Nanobody variants against a putative bacterial HTH-type transcriptional regulator

Target: MDVTGDDLLKMLTALSNPHRLRIVGVLSAERDYVSRLAVRLGMSRPLLHMHLARLEAAGLIEGSLELSADGKAMKFFEVTPFALQLTPQTVAEAVKTLTDAATEK

Starting nanobody, numbered sequentially along the chain: QVKLEESGGGLVQAGGSLRLSCAASGRTSSIIWTGWFRQTPGKERELVAAIETDDGATHYADSVKGRFTISRDNAKSTVYLQMNSLKPEDTAVYYCAAEVKDSDILYWGPGTQVTVSS

Here is the predicted structure of the unmutated complex.
Amino acid sequence: MDVTGDDLLKMLTALSNPHRLRIVGVLSAERDYVSRLAVRLGMSRPLLHMHLARLEAAGLIEGSLELSADGKAMKFFEVTPFALQLTPQTVAEAVKTLTDAATEK
Amino acid sequence: QVKLEESGGGLVQAGGSLRLSCAASGRTSSIIWTGWFRQTPGKERELVAAIETDDGATHYADSVKGRFTISRDNAKSTVYLQMNSLKPEDTAVYYCAAEVKDSDILYWGPGTQVTVSS
């Protein structure tokens, strides 16, 4: 399946941060919920919420609400299946469908 | 449930100051942190500052460190953002957000516009 230029840019932007790379890494091994994920990553809850939102908006993770046995709401996240092959050739092909205005800057 | 309401936004000249307030109502004793996010058109919300309820620890975006100060009035369930030395790039809608201990979901206020003119 070919990635559009806009999808490629969205995925790369979301992954160009060490915190977000680590979040994807942890979630790739096992889905997890916000409270436990914050502890495991040693990350403040406000910062984690921002990064999860950016990953979710890019379609790299998906959230769901579940209830614990004692009725507490847990916001789980899991990675969505994605595979990205980056070469000069795949970038050149993706550029053909790039529609994004120059908003970076 | 928690309900958040921002106030204090407006138009200010570069170099000026504004103080935003976020008043919380409802189950405010369950709030574990309150913070400010901002959003410009076409961009995602970014964290500006946050304060944790238990120990008062604060977090700031690099772009506002030294200029913005977040604080909390323990008695009134109100969180403030003091914004000094404002720049045109601080122009945005500022949203108050809070997380409660019984839920991983954020509660948001409706937002307040801050416009910094040169």

All structures and binding effects described here come from computation, and none has been measured.

Mutant 1. W33F shrinks a binder ring resting on target R45 and P46, while I105G and L106F alter CDR3 contacts with target L65 and H49. The predicted effect on binding is very unfavorable. No reliable complex emerges, so the loss cannot be traced to a particular contact.

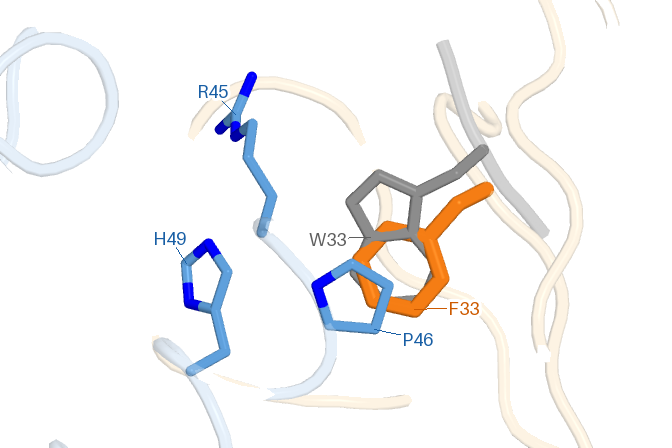
W33F beside target R45, P46 and H49, with the old side chain gray, the new one orange and target residues blue. Throughout, dashed lines are the polar contacts of just the one model drawn; the text goes by what most predictions agree on, which may be fewer bonds.

Mutant 2. W33Q puts an amide against target R45 and P46, S103A removes a hydroxyl near target A73, and L106I rebranches the side chain on target H49. Modelled with the target, this is seemingly a much weaker binder. Its placement is uncertain, though glutamine plausibly lacks the broad packing face of tryptophan.

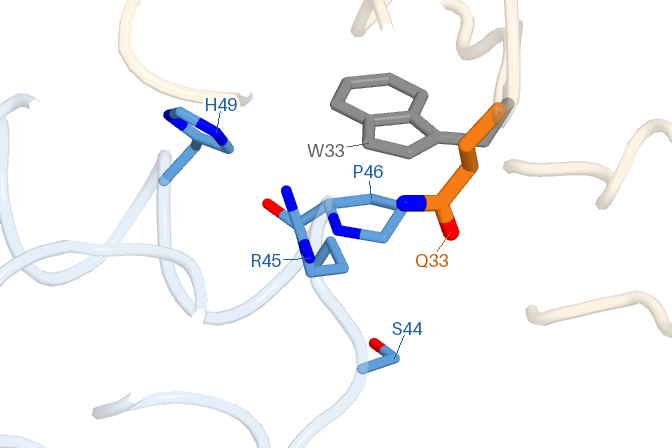
W33Q laid onto the parent pose, near target S44, R45, P46 and H49.

Mutant 3. W33F and L106F, at target R45, P46 and H49, are paired with E52P, which replaces a CDR2 glutamate grazing target S44. The mutant is predicted to grip far less firmly than the parent sequence. It finds no convincing pose, and proline may add backbone strain to the altered packing.

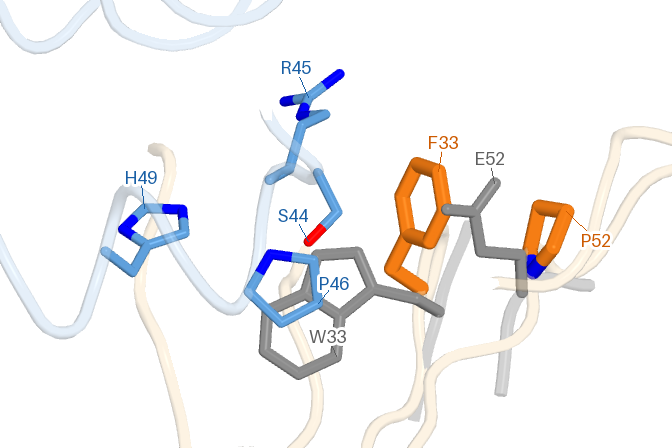
W33F and E52P near target S44, R45, P46 and H49.

Mutant 4. A50M enlarges a small side chain on target P46, and L106F adds a ring at target H49. D104N neutralizes an aspartate that pairs with target R45, hydrogen-bonds to S35 and the V34 and K75 backbone, and lies against M74. For predicted binding, the combination is strongly detrimental. With no dependable pose, lost charge and crowding are both possible explanations.

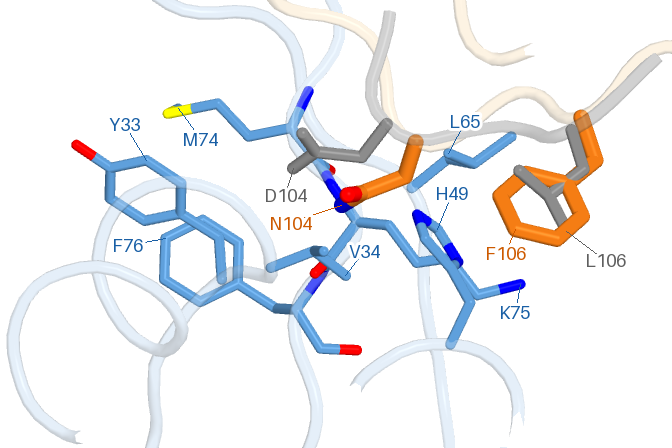
D104N and L106F laid onto the parent pose, near target V34, H49, M74 and K75.

Mutant 5. I32A trims a side chain that skims target R45, E52Y replaces the glutamate near target S44, and V100I changes a residue with no lasting contact. The model suggests higher affinity, and this becomes the parent sequence. Binder Y52 packs on target P46 and hydrogen-bonds to the R45 backbone. Binder H59 gains a hydrogen bond to target S44 and packing on L47, while binder S103 takes over from D104 in bonding to the target K75 backbone. Aromatic rings sit well against proline, so tyrosine is the likeliest contributor, although it is not tested alone.

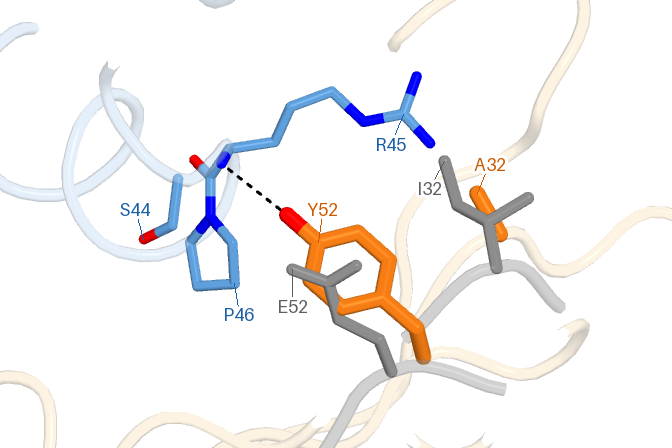
E52Y and I32A beside target S44, R45 and P46.

Mutant 6. D102E lengthens an acid at the edge of target K72, A73 and M74. D104G deletes the side chain held by target V34, S35 and M74, and I105L reshapes the contact with target L65. Together they sharply lower predicted affinity. The model cannot settle on a complex, perhaps because glycine removes a polar anchor and loosens CDR3.

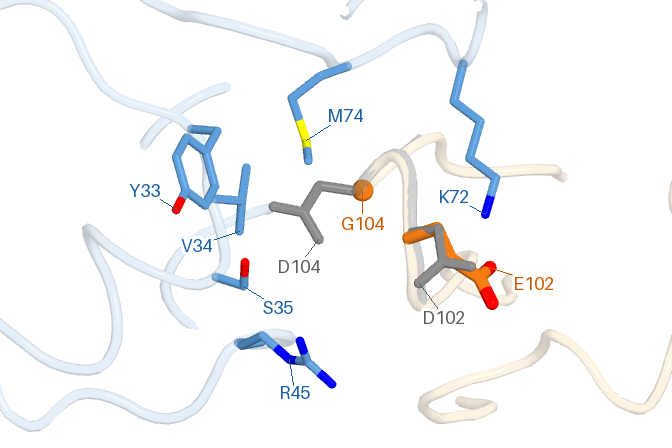
D104G and D102E laid onto the parent pose, near target V34, S35, K72 and M74.

Mutant 7. Y52E removes the ring from target P46, H59Q replaces the histidine on target S44 and L47, and L106N makes the contact with target H49 polar. The computed effect on binding is heavily unfavorable. No pose is trustworthy, but exchanging three packing side chains for polar ones probably leaves too little surface to bury.

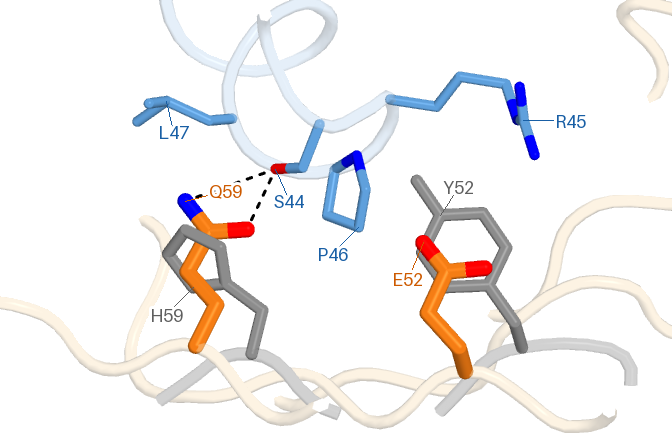
H59Q and Y52E near target S44, R45, P46 and L47.

Mutant 8. A32I restores bulk beside target R45, Y52E gives up the ring on target P46, and D102Y replaces the acid bordering target K72 to M74. In the modelled complex, this appears to be a weaker binder. Binder I32 packs on target R45 and Y102 on target K72, and binder D104 regains target K75, but E52 only brushes target S44. Binder H59 loses its bond to that serine, and framework contacts with target L47 and R54 go too. The added packing apparently cannot offset these losses.

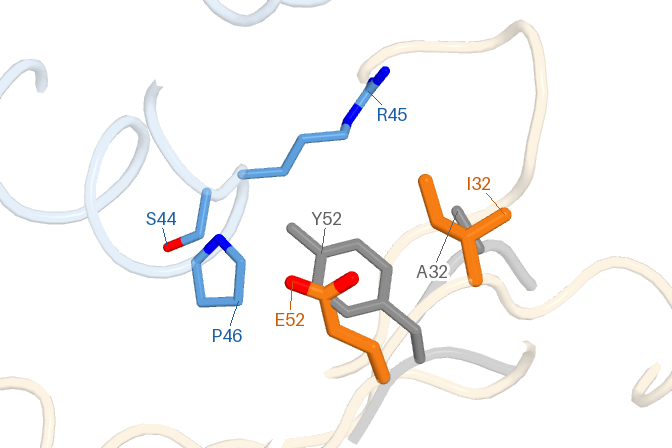
Y52E and A32I beside target S44, R45 and P46.

Mutant 9. A32Y, Y52N and D102N revisit those positions, next to target R45, P46 and K72 respectively. The resulting binder is expected to hold less firmly than the parent sequence. Binder Y32 and N102 pack on target R45 and K72, and binder D104 gains bonds to the target backbone, yet N52 makes no lasting contact. Binder W33 loses target H49, H59 its bond to target S44, and S103 its bond to target K75. This again suggests that tyrosine 52 helps seat its neighbors.

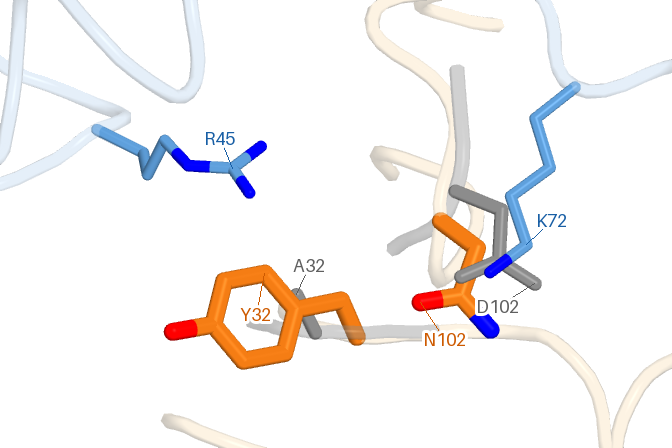
D102N and A32Y beside target R45 and K72.

Mutant 10. K101R changes a residue without a steady target partner, D104E lengthens the acid on target V34, S35 and M74, and I105L alters the side chain on target L65. For modelled binding, the set is beneficial, and it becomes the parent sequence. Binder E104 keeps the aspartate's contacts, R101 stays clear, and L105 reaches target K75 as well as L65. Leucine's shape may fit this strand surface better, though I105L also appears in mutant 6 and evidently cannot make up for the other edits there.

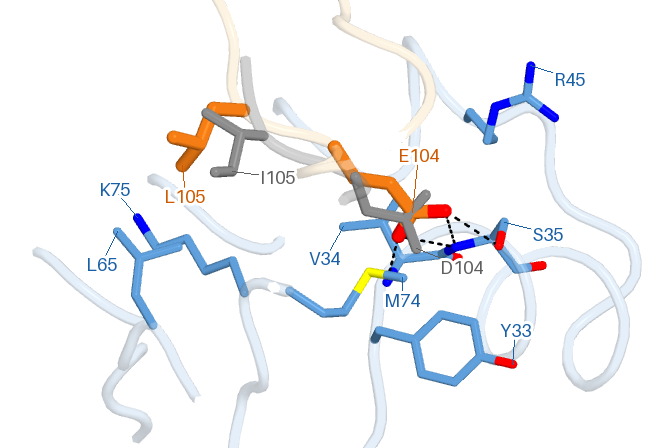
D104E and I105L beside target V34, S35, L65, M74 and K75.

Mutant 11. W33R replaces the ring spanning target R45, P46 and H49. E99Q neutralizes the glutamate that forms a salt bridge with target R45 and hydrogen-bonds to H49, and D102E extends an acid near target A73 and M74. The model puts affinity far lower than before. It offers no credible complex, and adding positive charge while removing negative charge beside a target arginine is a plausible cause.

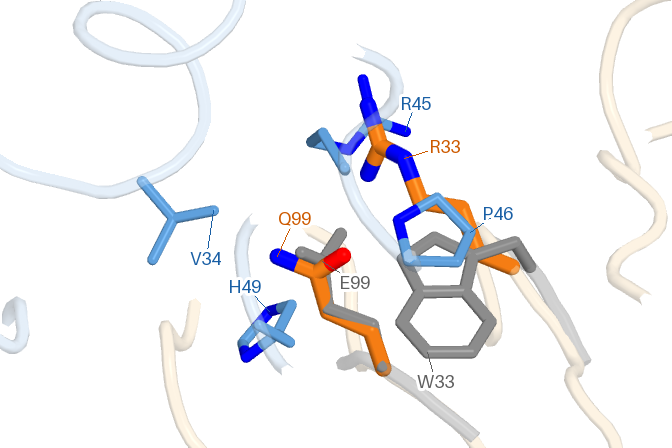
W33R and E99Q laid onto the parent pose, near target R45, P46 and H49.

Mutant 12. T53S trims a residue with no regular contact, D102E lengthens the acid near target A73 and M74, and L105I rebranches the leucine on target L65 and K75. These edits greatly reduce predicted affinity. The binder docks differently, with its E102 and I105 off the target and its S53 just reaching target K105. The contacts do not explain why such conservative edits move it.

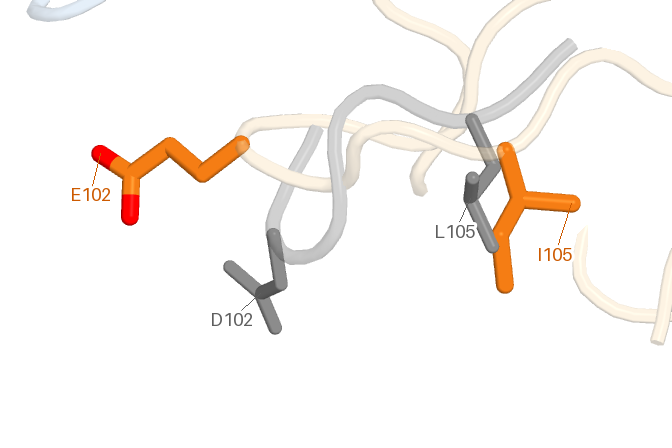
D102E and L105I with the old binder laid onto the new pose, and no target residue close enough to draw.

Mutant 13. H59N shortens the residue on target S44 and L47, while L105Q and L106D replace the leucines on target L65, K75 and H49. The predicted effect is severely unfavorable. The binder has no well-defined placement, consistent with polar groups being poor substitutes for hydrophobic packing in CDR3.

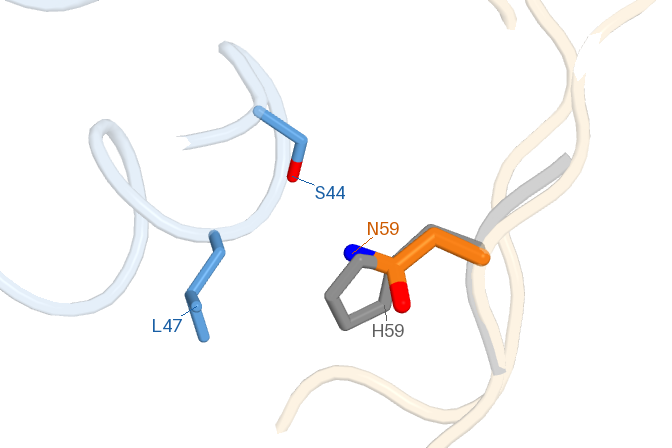
H59N laid onto the parent pose, near target S44 and L47.

Mutant 14. Y52R replaces the ring on target P46, E99M removes the acid paired with target R45 and H49, and L105F enlarges the contact with target L65 and K75. As modelled, this looks like a far weaker binder. The pose is unresolved, but methionine cannot form the salt bridge, and target R45 may repel the new arginine.

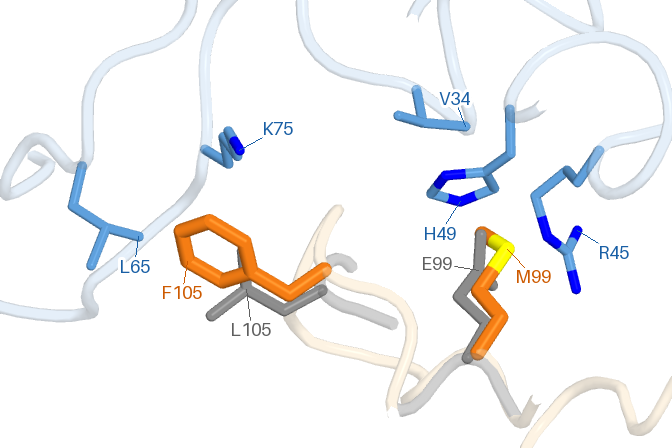
E99M and L105F laid onto the parent pose, near target R45, H49, L65 and K75.

Mutant 15. H59W enlarges the ring on target S44 and L47, D102Y adds one near target A73 and M74, and L106P replaces the leucine on target H49. The computed grip is much looser than that of the parent sequence. No clear complex forms in the model; tryptophan may crowd the site, and proline may distort CDR3.

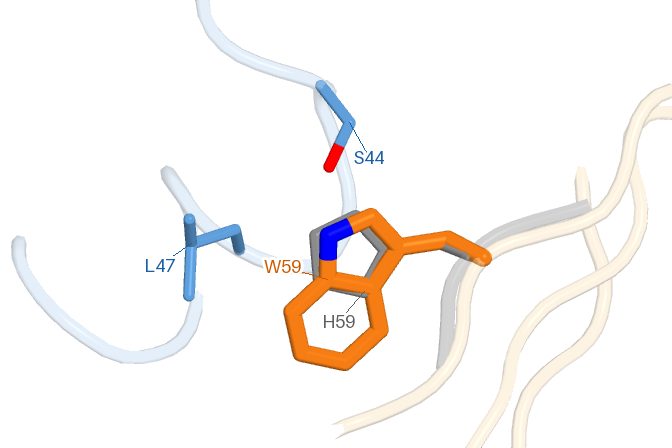
H59W laid onto the parent pose, near target S44 and L47.

Mutant 16. W33L and E99S shrink two residues that both engage target R45 and H49, and D102M replaces the acid near target A73 and M74. The combination is detrimental to predicted binding. The binder shifts, placing its L33 on target M50, its M102 on target P18 and its S99 lightly against target L47. Without the large ring and the salt bridge, the original site probably no longer holds it.

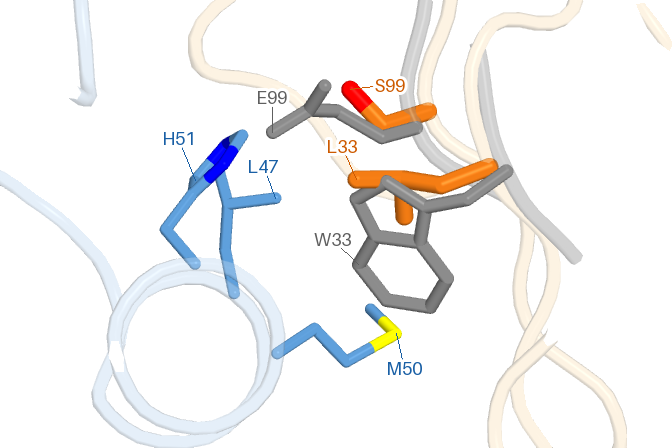
W33L and E99S with the old binder laid onto the new pose, near target L47, M50 and H51.

Mutant 17. A32I adds bulk near target R45, E104L replaces the acid bonded to target V34 and S35, and L106F puts a ring at target H49. The model suggests affinity falls a long way. It cannot place the binder with confidence, and leucine's inability to supply the acid's hydrogen bonds is one likely reason.

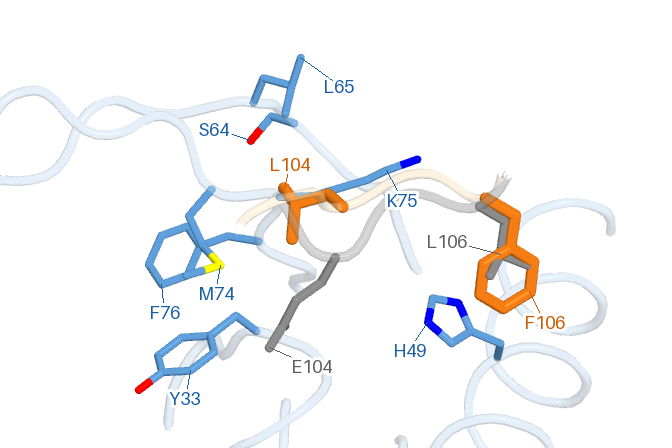
E104L and L106F laid onto the parent pose, near target Y33, H49, M74 and K75.

The best design is mutant 10, which carries I32A, E52Y, V100I, K101R, D104E and I105L. It is predicted to bind far better than the starting nanobody, with moderate confidence in the modelled interface.

Its sequence: QVKLEESGGGLVQAGGSLRLSCAASGRTSSIAWTGWFRQTPGKERELVAAIYTDDGATHYADSVKGRFTISRDNAKSTVYLQMNSLKPEDTAVYYCAAEIRDSELLYWGPGTQVTVSS

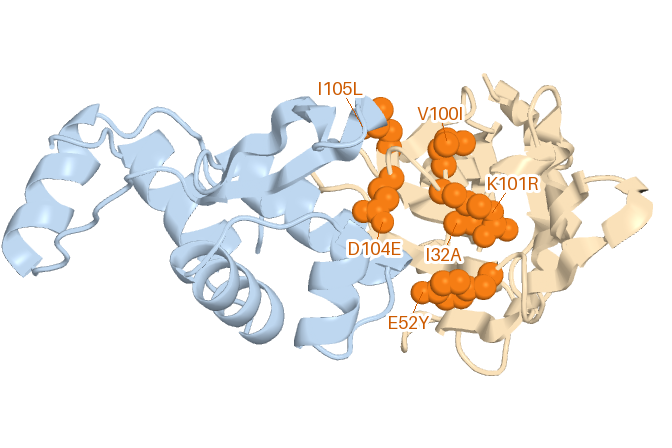
The final complex, with the target pale blue, the binder pale orange and side chains that differ from the start as orange spheres.

The predictions favor a binder that covers the start of the target helix running from R45. Large aromatics, binder W33 and Y52, lie against target P46, with a small A50 alongside and H59 bonding to target S44. Binder E99 supplies the negative charge for target R45 and a hydrogen bond to H49, against which binder L106 packs. The framework adds L47 on target P46 and L47, and E44 in a salt bridge with target R54.

At the neighboring patch, the predictions favor an acid at binder position 104 for target V34 and S35, a backbone bond from binder S103 to target K75, and leucine at 105 on target L65 and K75. They argue against removing either acid at 99 or 104, shrinking the aromatics, replacing H59 or L106, or trading central contacts for extra packing at 32 and 102. Because every mutant combines edits, these preferences remain inferences about individual positions.